# Shaping a minibinder against L-2-amino-thiazoline-4-carboxylic acid hydrolase

How does a small protein cover a surface that mixes greasy side chains with charged ones? Our site, on L-2-amino-thiazoline-4-carboxylic acid hydrolase from the Cyanobacteriota/Melainabacteria group, is mostly helical and presents methionines and aromatic rings alongside glutamates, lysines and glutamines. Nonpolar groups generally benefit from burial, while polar groups need partners to replace the water they lose.

The target sequence, possibly one domain of the enzyme: MTTATKQLIESKWNTQKIQEETARLLASQWMAAYGVICEHGEEAIKKFENVKRQEKVAYFKALKVTTPMELVKAMAEFEANVFGSKIEIWGDDKQAHLSYKTCGMWEALKKFGHMSKEQEEKMGAQFENCTSMFAKEFGFKGETKFEGENCATLTFIKE

The starting binder, 64 residues in four helices: SFLKEMRKLLKKHGLTMRDFFSLMRKAMFQGDEEAQEKFREIMNELFKDPDLGADFMGIMNSMR

Co-folded model of the target and the binder:
């Protein structure tokens, strides 16, 4: 085609389409990066996970979150607006909860296999550790109750 | 360690960790049916190991 013919392309997708394509791109790029990071061993993996957690903490601290309820609300608002997730929150300034009502990653992966009850319990313990490490950055205790099919309720407690 | 155990499993299939995540992307996002069959085979083996399966799912959830 000649250079005399130009087309201006502008955004036309609705919010849901944008959310779906953005989530796919993020997941795809994360998987590519993670695969490369694994080639550099356990220390590189730990460093990546630590930097990722620090960036996540920085994001919510920039929103001036200071209570458990403020934290779960900010987390839920991010997930709902960016990824289209459905999330329930409840609690108060001393203790607050966040429950995922849809879990797209598990839905996508369960086509390829099923976890045993033992595996679900072990994954629940790993979730609690991750939640605890994240919560500690805000001065909170963090707990997770795994509810099966990779769905969980996170609890943050200000002591 | 997840890395050690996963590499052992993948070695039986001739794959590196990078190959595995490439396979996963093809299976999950590109509609590659051949990749889906191979990925399912590996996932079935992975979920027979209680520790490895749980670790893998924890890592996938950390993507969020």
């Amino acid at each position: 085609m000649t250079t005399a013919t130009k087309q201006l392309i502008e955004s036309k997708w609705n919010t849901q389409k944008i959310q779906e394509e953005t989530a796919r791109l993020l997941a795809s790029q994360w998987m590519a990066a993670y695969g490369v990071i694994c080639e550099h061993g356990e220390e590189a993996i730990k460093k990546f996970e630590n930097v990722k957690r620090q960036e996540k903490v920085a994001y919510f601290k920039a929103l001036k979150v200071t209570t458990p309820m403020e934290l779960v609300k900010a987390m839920a608002e991010f997930e709902a607006n960016v990824f289209g997730s459905k999330i329930e929150i409840w609690g108060d300034d001393k203790q607050a909860h966040l429950s995922y009502k849809t879990c797209g990653m598990w839905e996508a992966l369960k086509k390829f296999g099923h976890m045993s009850k033992e595996q679900e319990e072990k994954m629940g313990a790993q979730f609690e550790n991750c939640t605890s490490m994240f919560a500690k950055e805000f001065g909170f205790k963090g707990e997770t109750k795994f509810e099966g099919e990779n769905c969980a309720t996170l609890t943050f407690i200000k002591e | 360690s997840f890395l050690k155990e996963m590499r052992k499993l993948l070695k039986k299939h001739g794959l590196t960790m990078r190959d595995f995540f490439s396979l996963m992307r093809k299976a999950m996002f590109q509609g590659d049916e051949e990749a889906q069959e191979k990925f399912r085979e590996i996932m079935n083996e992975l979920f027979k190991d209680p520790d490895l399966g749980a670790d893998f799912m924890g890592i996938m959830n950390s993507m969020r």

All structures and effects described here are computed, by predicting each complex and scoring its interface, rather than measured. Each mutant is made from and compared with the baseline, the best design so far. Mutations always belong to the binder.

## G58M

Problem: Binder position 58, in helix 4, has no side chain. What happens when G58M supplies a long, nonpolar one?

Solution: The mutant ranks better. Glycine only grazes target M123 and Q126, whereas methionine packs against both and reaches F127. Elsewhere, binder N61 loses target F127 and binder R64 gains target F83. Methionine probably fills space that glycine leaves empty, and it generally suits a helix better. G58M joins the baseline.

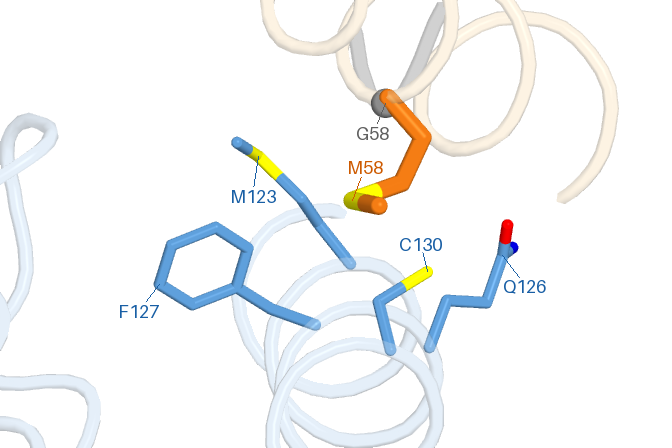
G58M, with the old residue in gray, the new side chain in orange and target M123, Q126, F127 and C130 in blue. Only one of the repeated predictions is pictured each time, with dashes for its possible hydrogen bonds; some don't hold up in repeat predictions, and the text doesn't count them.

## M58Q

Problem: Glutamine is about as long as methionine but ends in a polar amide. How does M58Q compare?

Solution: Predicted affinity decreases. Glutamine keeps target Q126 but gives up M123 and F127, the two hydrophobic partners. Taken with glycine, this suggests that position 58 needs nonpolar character as well as reach. M58 stays.

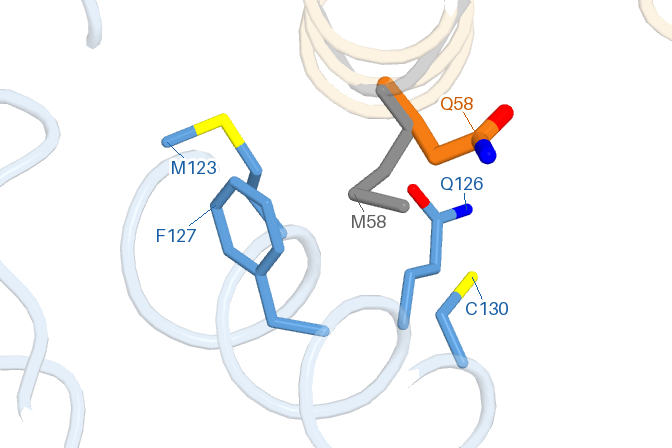
M58Q beside target M123, Q126, F127 and C130.

## A54T

Problem: One turn earlier in helix 4, A54T adds a branch and a hydroxyl. What follows?

Solution: The ranking hardly moves. Threonine retains alanine's packing against target K122 and M123 but loses Q119. Binder N61 gains contacts with target F127 and N150, while binder M57 loses target M115. These shifts may cancel, and the baseline keeps alanine.

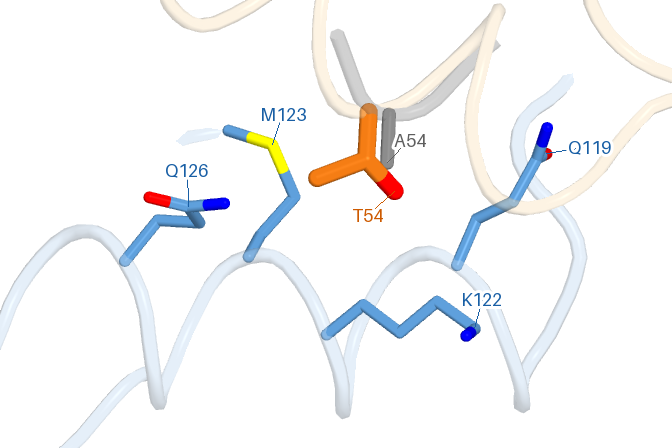
A54T with target Q119, K122, M123 and Q126.

## N44T/R64I

Problem: N44T/R64I alters helix 3 and makes the last side chain hydrophobic. How does the model respond?

Solution: It rates the pair about level with the baseline, which stands. Position 44 only brushes target F112 in either form. Binder R64 makes a salt bridge with target E79 and lies against F83, Y100 and C103; isoleucine keeps only F83. The salt bridge appears dispensable here, although a new contact between binder M58 and target C130 may compensate.

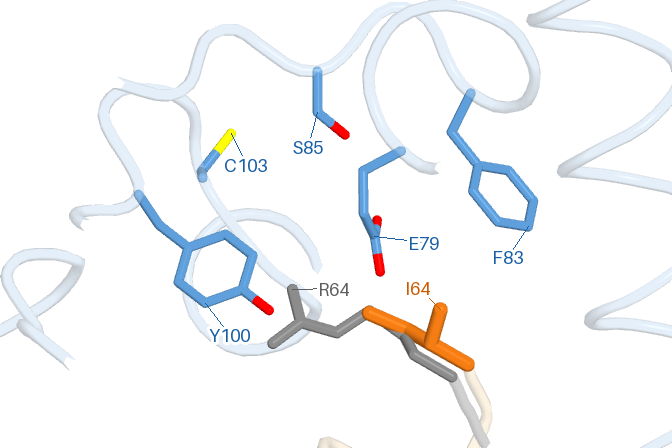
R64I among target E79, F83, Y100 and C103.

## A27L/R64V

Problem: What about A27L/R64V, which enlarges a helix 2 side chain and ends the binder with valine?

Solution: The calculation disfavors it, and neither mutation is kept. Leucine rests on target F112, as alanine does. Valine touches target L26 and F83 but lacks arginine's contacts with E79, Y100 and C103. Binder M28 also loses target A108 and L109, perhaps because its larger neighbor displaces it. Either mutation could be responsible.

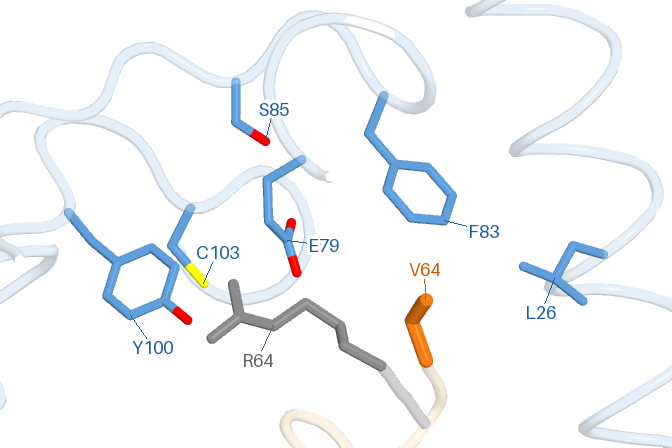
R64V with target L26, E79, F83, Y100 and C103.

## S1N/D55L

Problem: S1N/D55L puts an amide on the first residue and removes a charge from helix 4. Where does it rank?

Solution: It ranks far worse. Asparagine preserves serine's hydrogen bond to target E42 and adds packing there. Leucine cannot make aspartate's hydrogen bond to target Q126 and scarcely meets that residue, while binder M58 loses target M123. The helix 4 change looks the likelier cause, but it is not tested alone. Both are dropped.

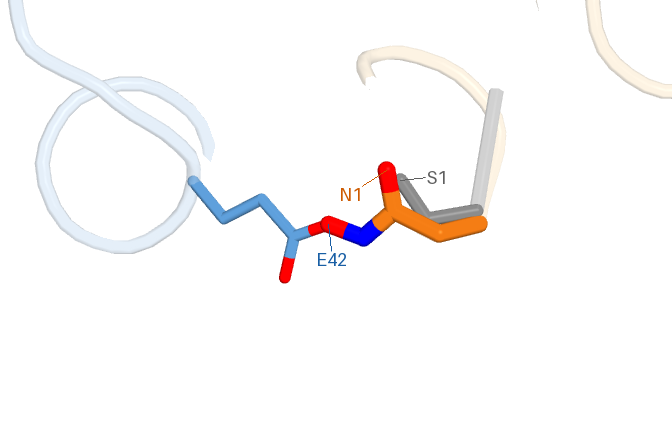
S1N next to target E42.

## L3R

Problem: In helix 1, L3R exchanges a hydrocarbon side chain for a positive one. Which way does the prediction move?

Solution: By the model, this mutant is less likely to bind. Leucine sits against target C38, G41, E42 and I45. Arginine keeps the last three and hydrogen-bonds to the C38 backbone, but binder R7 loses its own bond to that backbone. One bond simply replaces another, plausibly at the cost of partly burying a charge. Leucine remains.

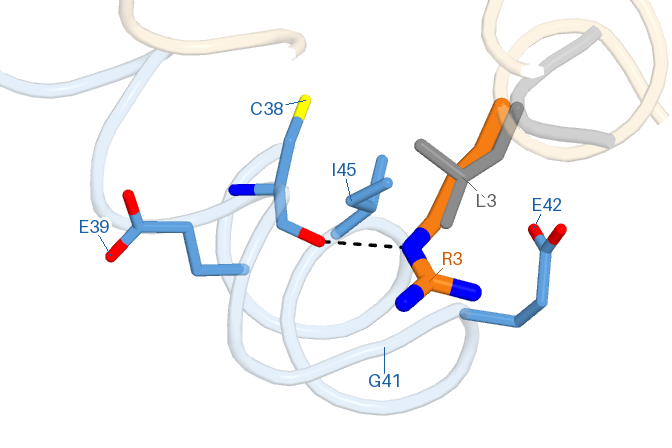
L3R against target C38, G41, E42 and I45.

## R25N/G53I

Problem: R25N/G53I shortens a side chain in helix 2 and adds one in helix 4. What is the net effect?

Solution: The pair scores far below the baseline and is discarded. Binder R25 lies across target S28, M31 and A32; asparagine reaches only S28, with a hydrogen bond. Where glycine skims target Q119, isoleucine packs against M115 and Q119, and binder D49 loses its backbone hydrogen bond to Q119. Lost coverage of M31 or crowding near Q119 could each contribute.

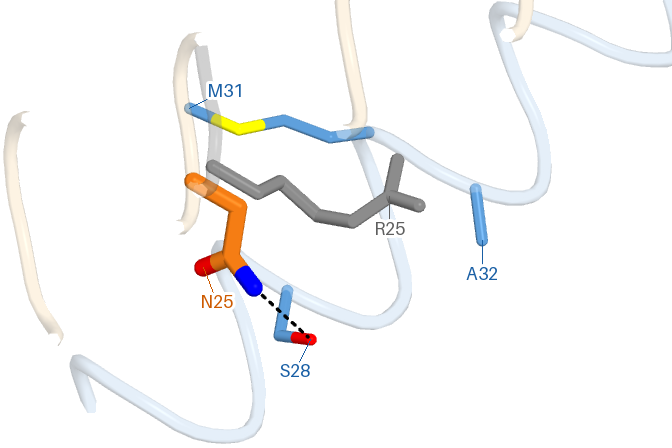
R25N with target S28, M31 and A32.

## A27V/F56R

Problem: A27V/F56R adds a branched residue to helix 2 and swaps a ring for a charge in helix 4. What would you expect?

Solution: Predicted affinity falls sharply, so the baseline is unchanged. In the baseline, binder A27 touches target F112 and binder F56 has no consistent target partner. The mutant cannot be placed reliably on the target, so contacts cannot explain the result. F56 might support the binder's own fold, but that is conjecture.

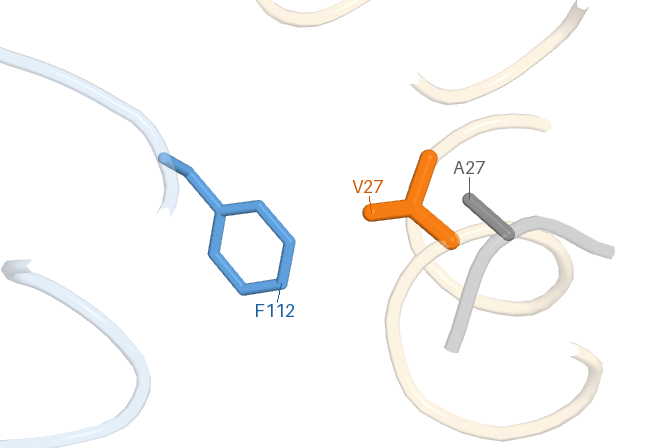
The site of A27V beside target F112.

## R25V/R64G

Problem: R25V/R64G replaces two arginines, in helix 2 and at the chain's end. How does it fare?

Solution: It ranks worse and is set aside. Valine holds target S28 and M31 but misses A32. Glycine gives up the salt bridge to target E79 and all packing on F83, Y100 and C103. Both positions cover less of the target, which probably matters, though their shares cannot be separated.

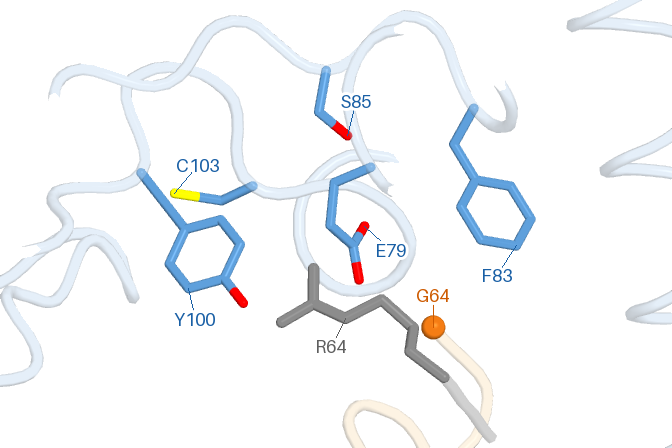
R64G near target E79, F83, Y100 and C103.

## R40Q/S62V

Problem: R40Q/S62V removes a charge from helix 3 and a hydroxyl from helix 4. What does the calculation say?

Solution: This mutant is disfavored, and we keep the baseline. Glutamine maintains arginine's packing on target F112 and adds a hydrogen bond to its backbone. Valine retains serine's backbone hydrogen bond to target K52. Binder M57 loses target M123, while binder M58 gains target C130. The contacts offer no clear explanation.

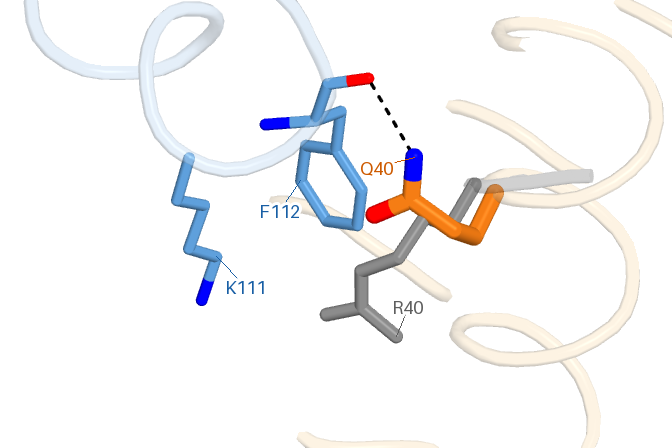
R40Q alongside target K111 and F112.

## R18V/I59V

Problem: R18V/I59V places smaller, branched side chains in helices 2 and 4. What results?

Solution: Predicted affinity increases. Binder R18 packs against target E39 and forms a salt bridge with it; V18 forgoes the bridge and nestles against G35, V36 and E39. At position 59, valine keeps target Y34 and releases W30. Snug nonpolar packing at 18 may outweigh an ion pair that competes with water, but neither mutation is isolated. Both join G58M in the baseline.

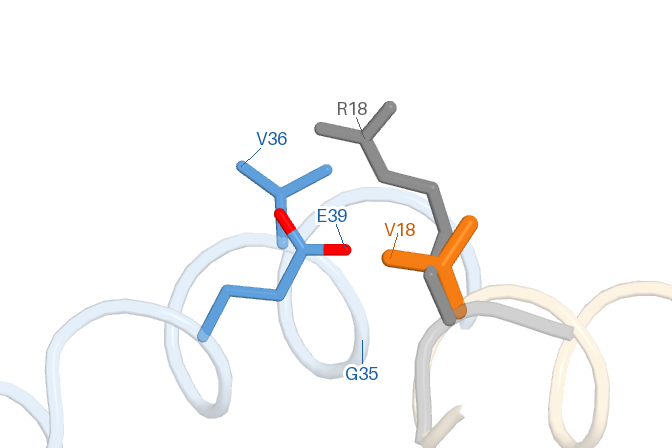
R18V facing target G35, V36 and E39.

## S62Q

Problem: Near the end of helix 4, S62Q lengthens a polar side chain. How does that register?

Solution: The mutant scores about the same. Glutamine preserves serine's hydrogen bond to target E49 and the backbone bond to K52, and adds packing on W30 and E49. The cost of ordering a flexible side chain may offset the extra contact. Serine is retained.

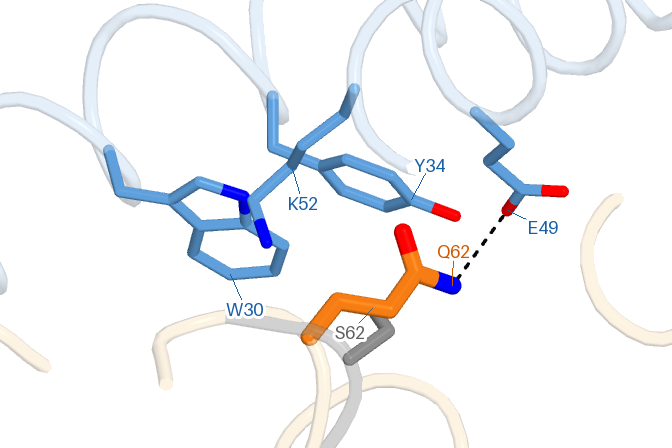
S62Q with target W30, Y34, E49 and K52.

## P50E/A54V

Problem: Early in helix 4, P50E/A54V introduces an acid and a larger nonpolar group. Where does this leave us?

Solution: Predicted affinity is essentially unchanged, and neither mutation is adopted. Proline packs on target E118 and K122. Glutamate gains a salt bridge to K122 and a backbone hydrogen bond to target Q119, but approaches the like charge of E118. Valine adds target Q119 to alanine's partners, K122 and M123, while binder D55 loses its hydrogen bond to target Q126. Gains and losses seem to balance.

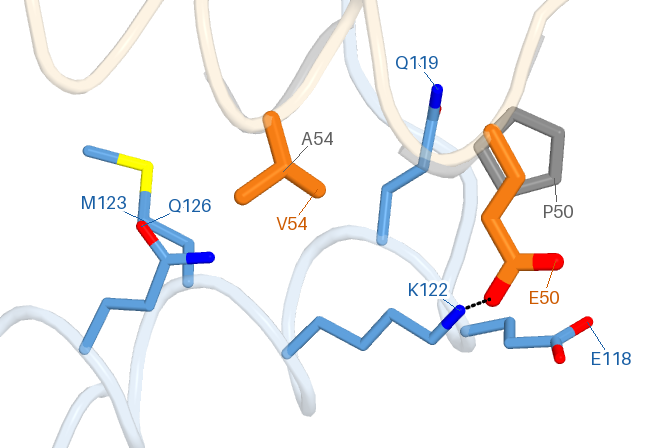
P50E/A54V with target E118, Q119, K122, M123 and Q126.

## P50E

Problem: What does P50E do alone, with alanine at position 54?

Solution: It ranks level with the baseline. Glutamate keeps proline's packing partners and again bonds to target K122 and Q119. However, binder D51 stops packing on K122, and binder A54 loses target K122 and M123. The new interactions apparently substitute for existing ones, and proline stays.

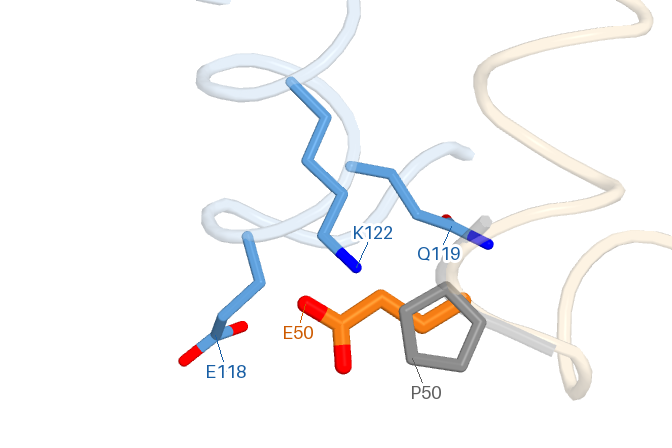
P50E beside target E118, Q119 and K122.

## Q30Y/P50E

Problem: Q30Y/P50E pairs that glutamate with an aromatic ring in the loop after helix 2. How do they do together?

Solution: The calculation shows no real preference, so the baseline holds. Binder Q30 has no stable target contact, and tyrosine only brushes target R24 and S28. E50 repeats the exchange it makes alone. Position 30 probably lies too far out for this ring to contribute.

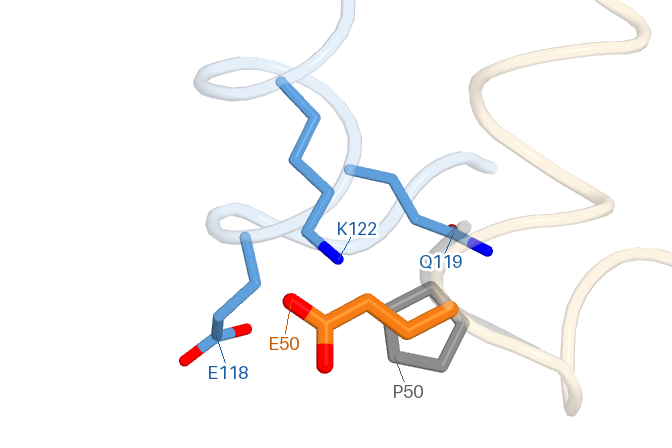
P50E in the double mutant, with target E118, Q119 and K122.

## The resulting design

The best design is R18V/G58M/I59V, which ranks far better than the start and has a confidently predicted interface.

Its sequence: SFLKEMRKLLKKHGLTMVDFFSLMRKAMFQGDEEAQEKFREIMNELFKDPDLGADFMMVMNSMR

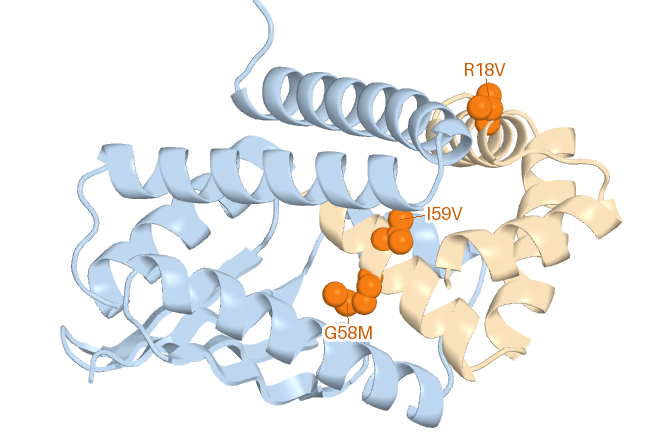
The final complex, with the target in pale blue, the binder in pale orange and the side chains of R18V/G58M/I59V as orange spheres.

## What does this target want from a binder?

The predictions favor broad nonpolar coverage. The clearest case is binder position 58, where a long hydrophobic side chain reaches target M123 and F127, and methionine outranks both glycine and glutamine. Leucine is preferred to arginine at position 3, by target C38 and I45. Valines at 18 and 59 are favored as a pair, against the target helix bearing Y34, G35 and V36.

Much of the modelled interface rests on residues never varied here. Binder F21, M24, M28 and F29 surround target M31; binder F39 and M43 cover target F112; and binder M57, M60 and M63 meet the target patch of M105, W106 and L109.

The calculations also favor keeping binder R25, A27, R40, G53, D55 and F56, though this evidence comes from double mutants. Position 64 accepts isoleucine in one pairing, while pairs containing the smaller valine or glycine rank worse. The substitutions tried at 50 and 54, and glutamine at 62, bring no predicted gain. Overall, the model argues against putting polar groups into the hydrophobic contacts at 3 and 58, and against counting on a new hydrogen bond or salt bridge without checking what its neighbors lose.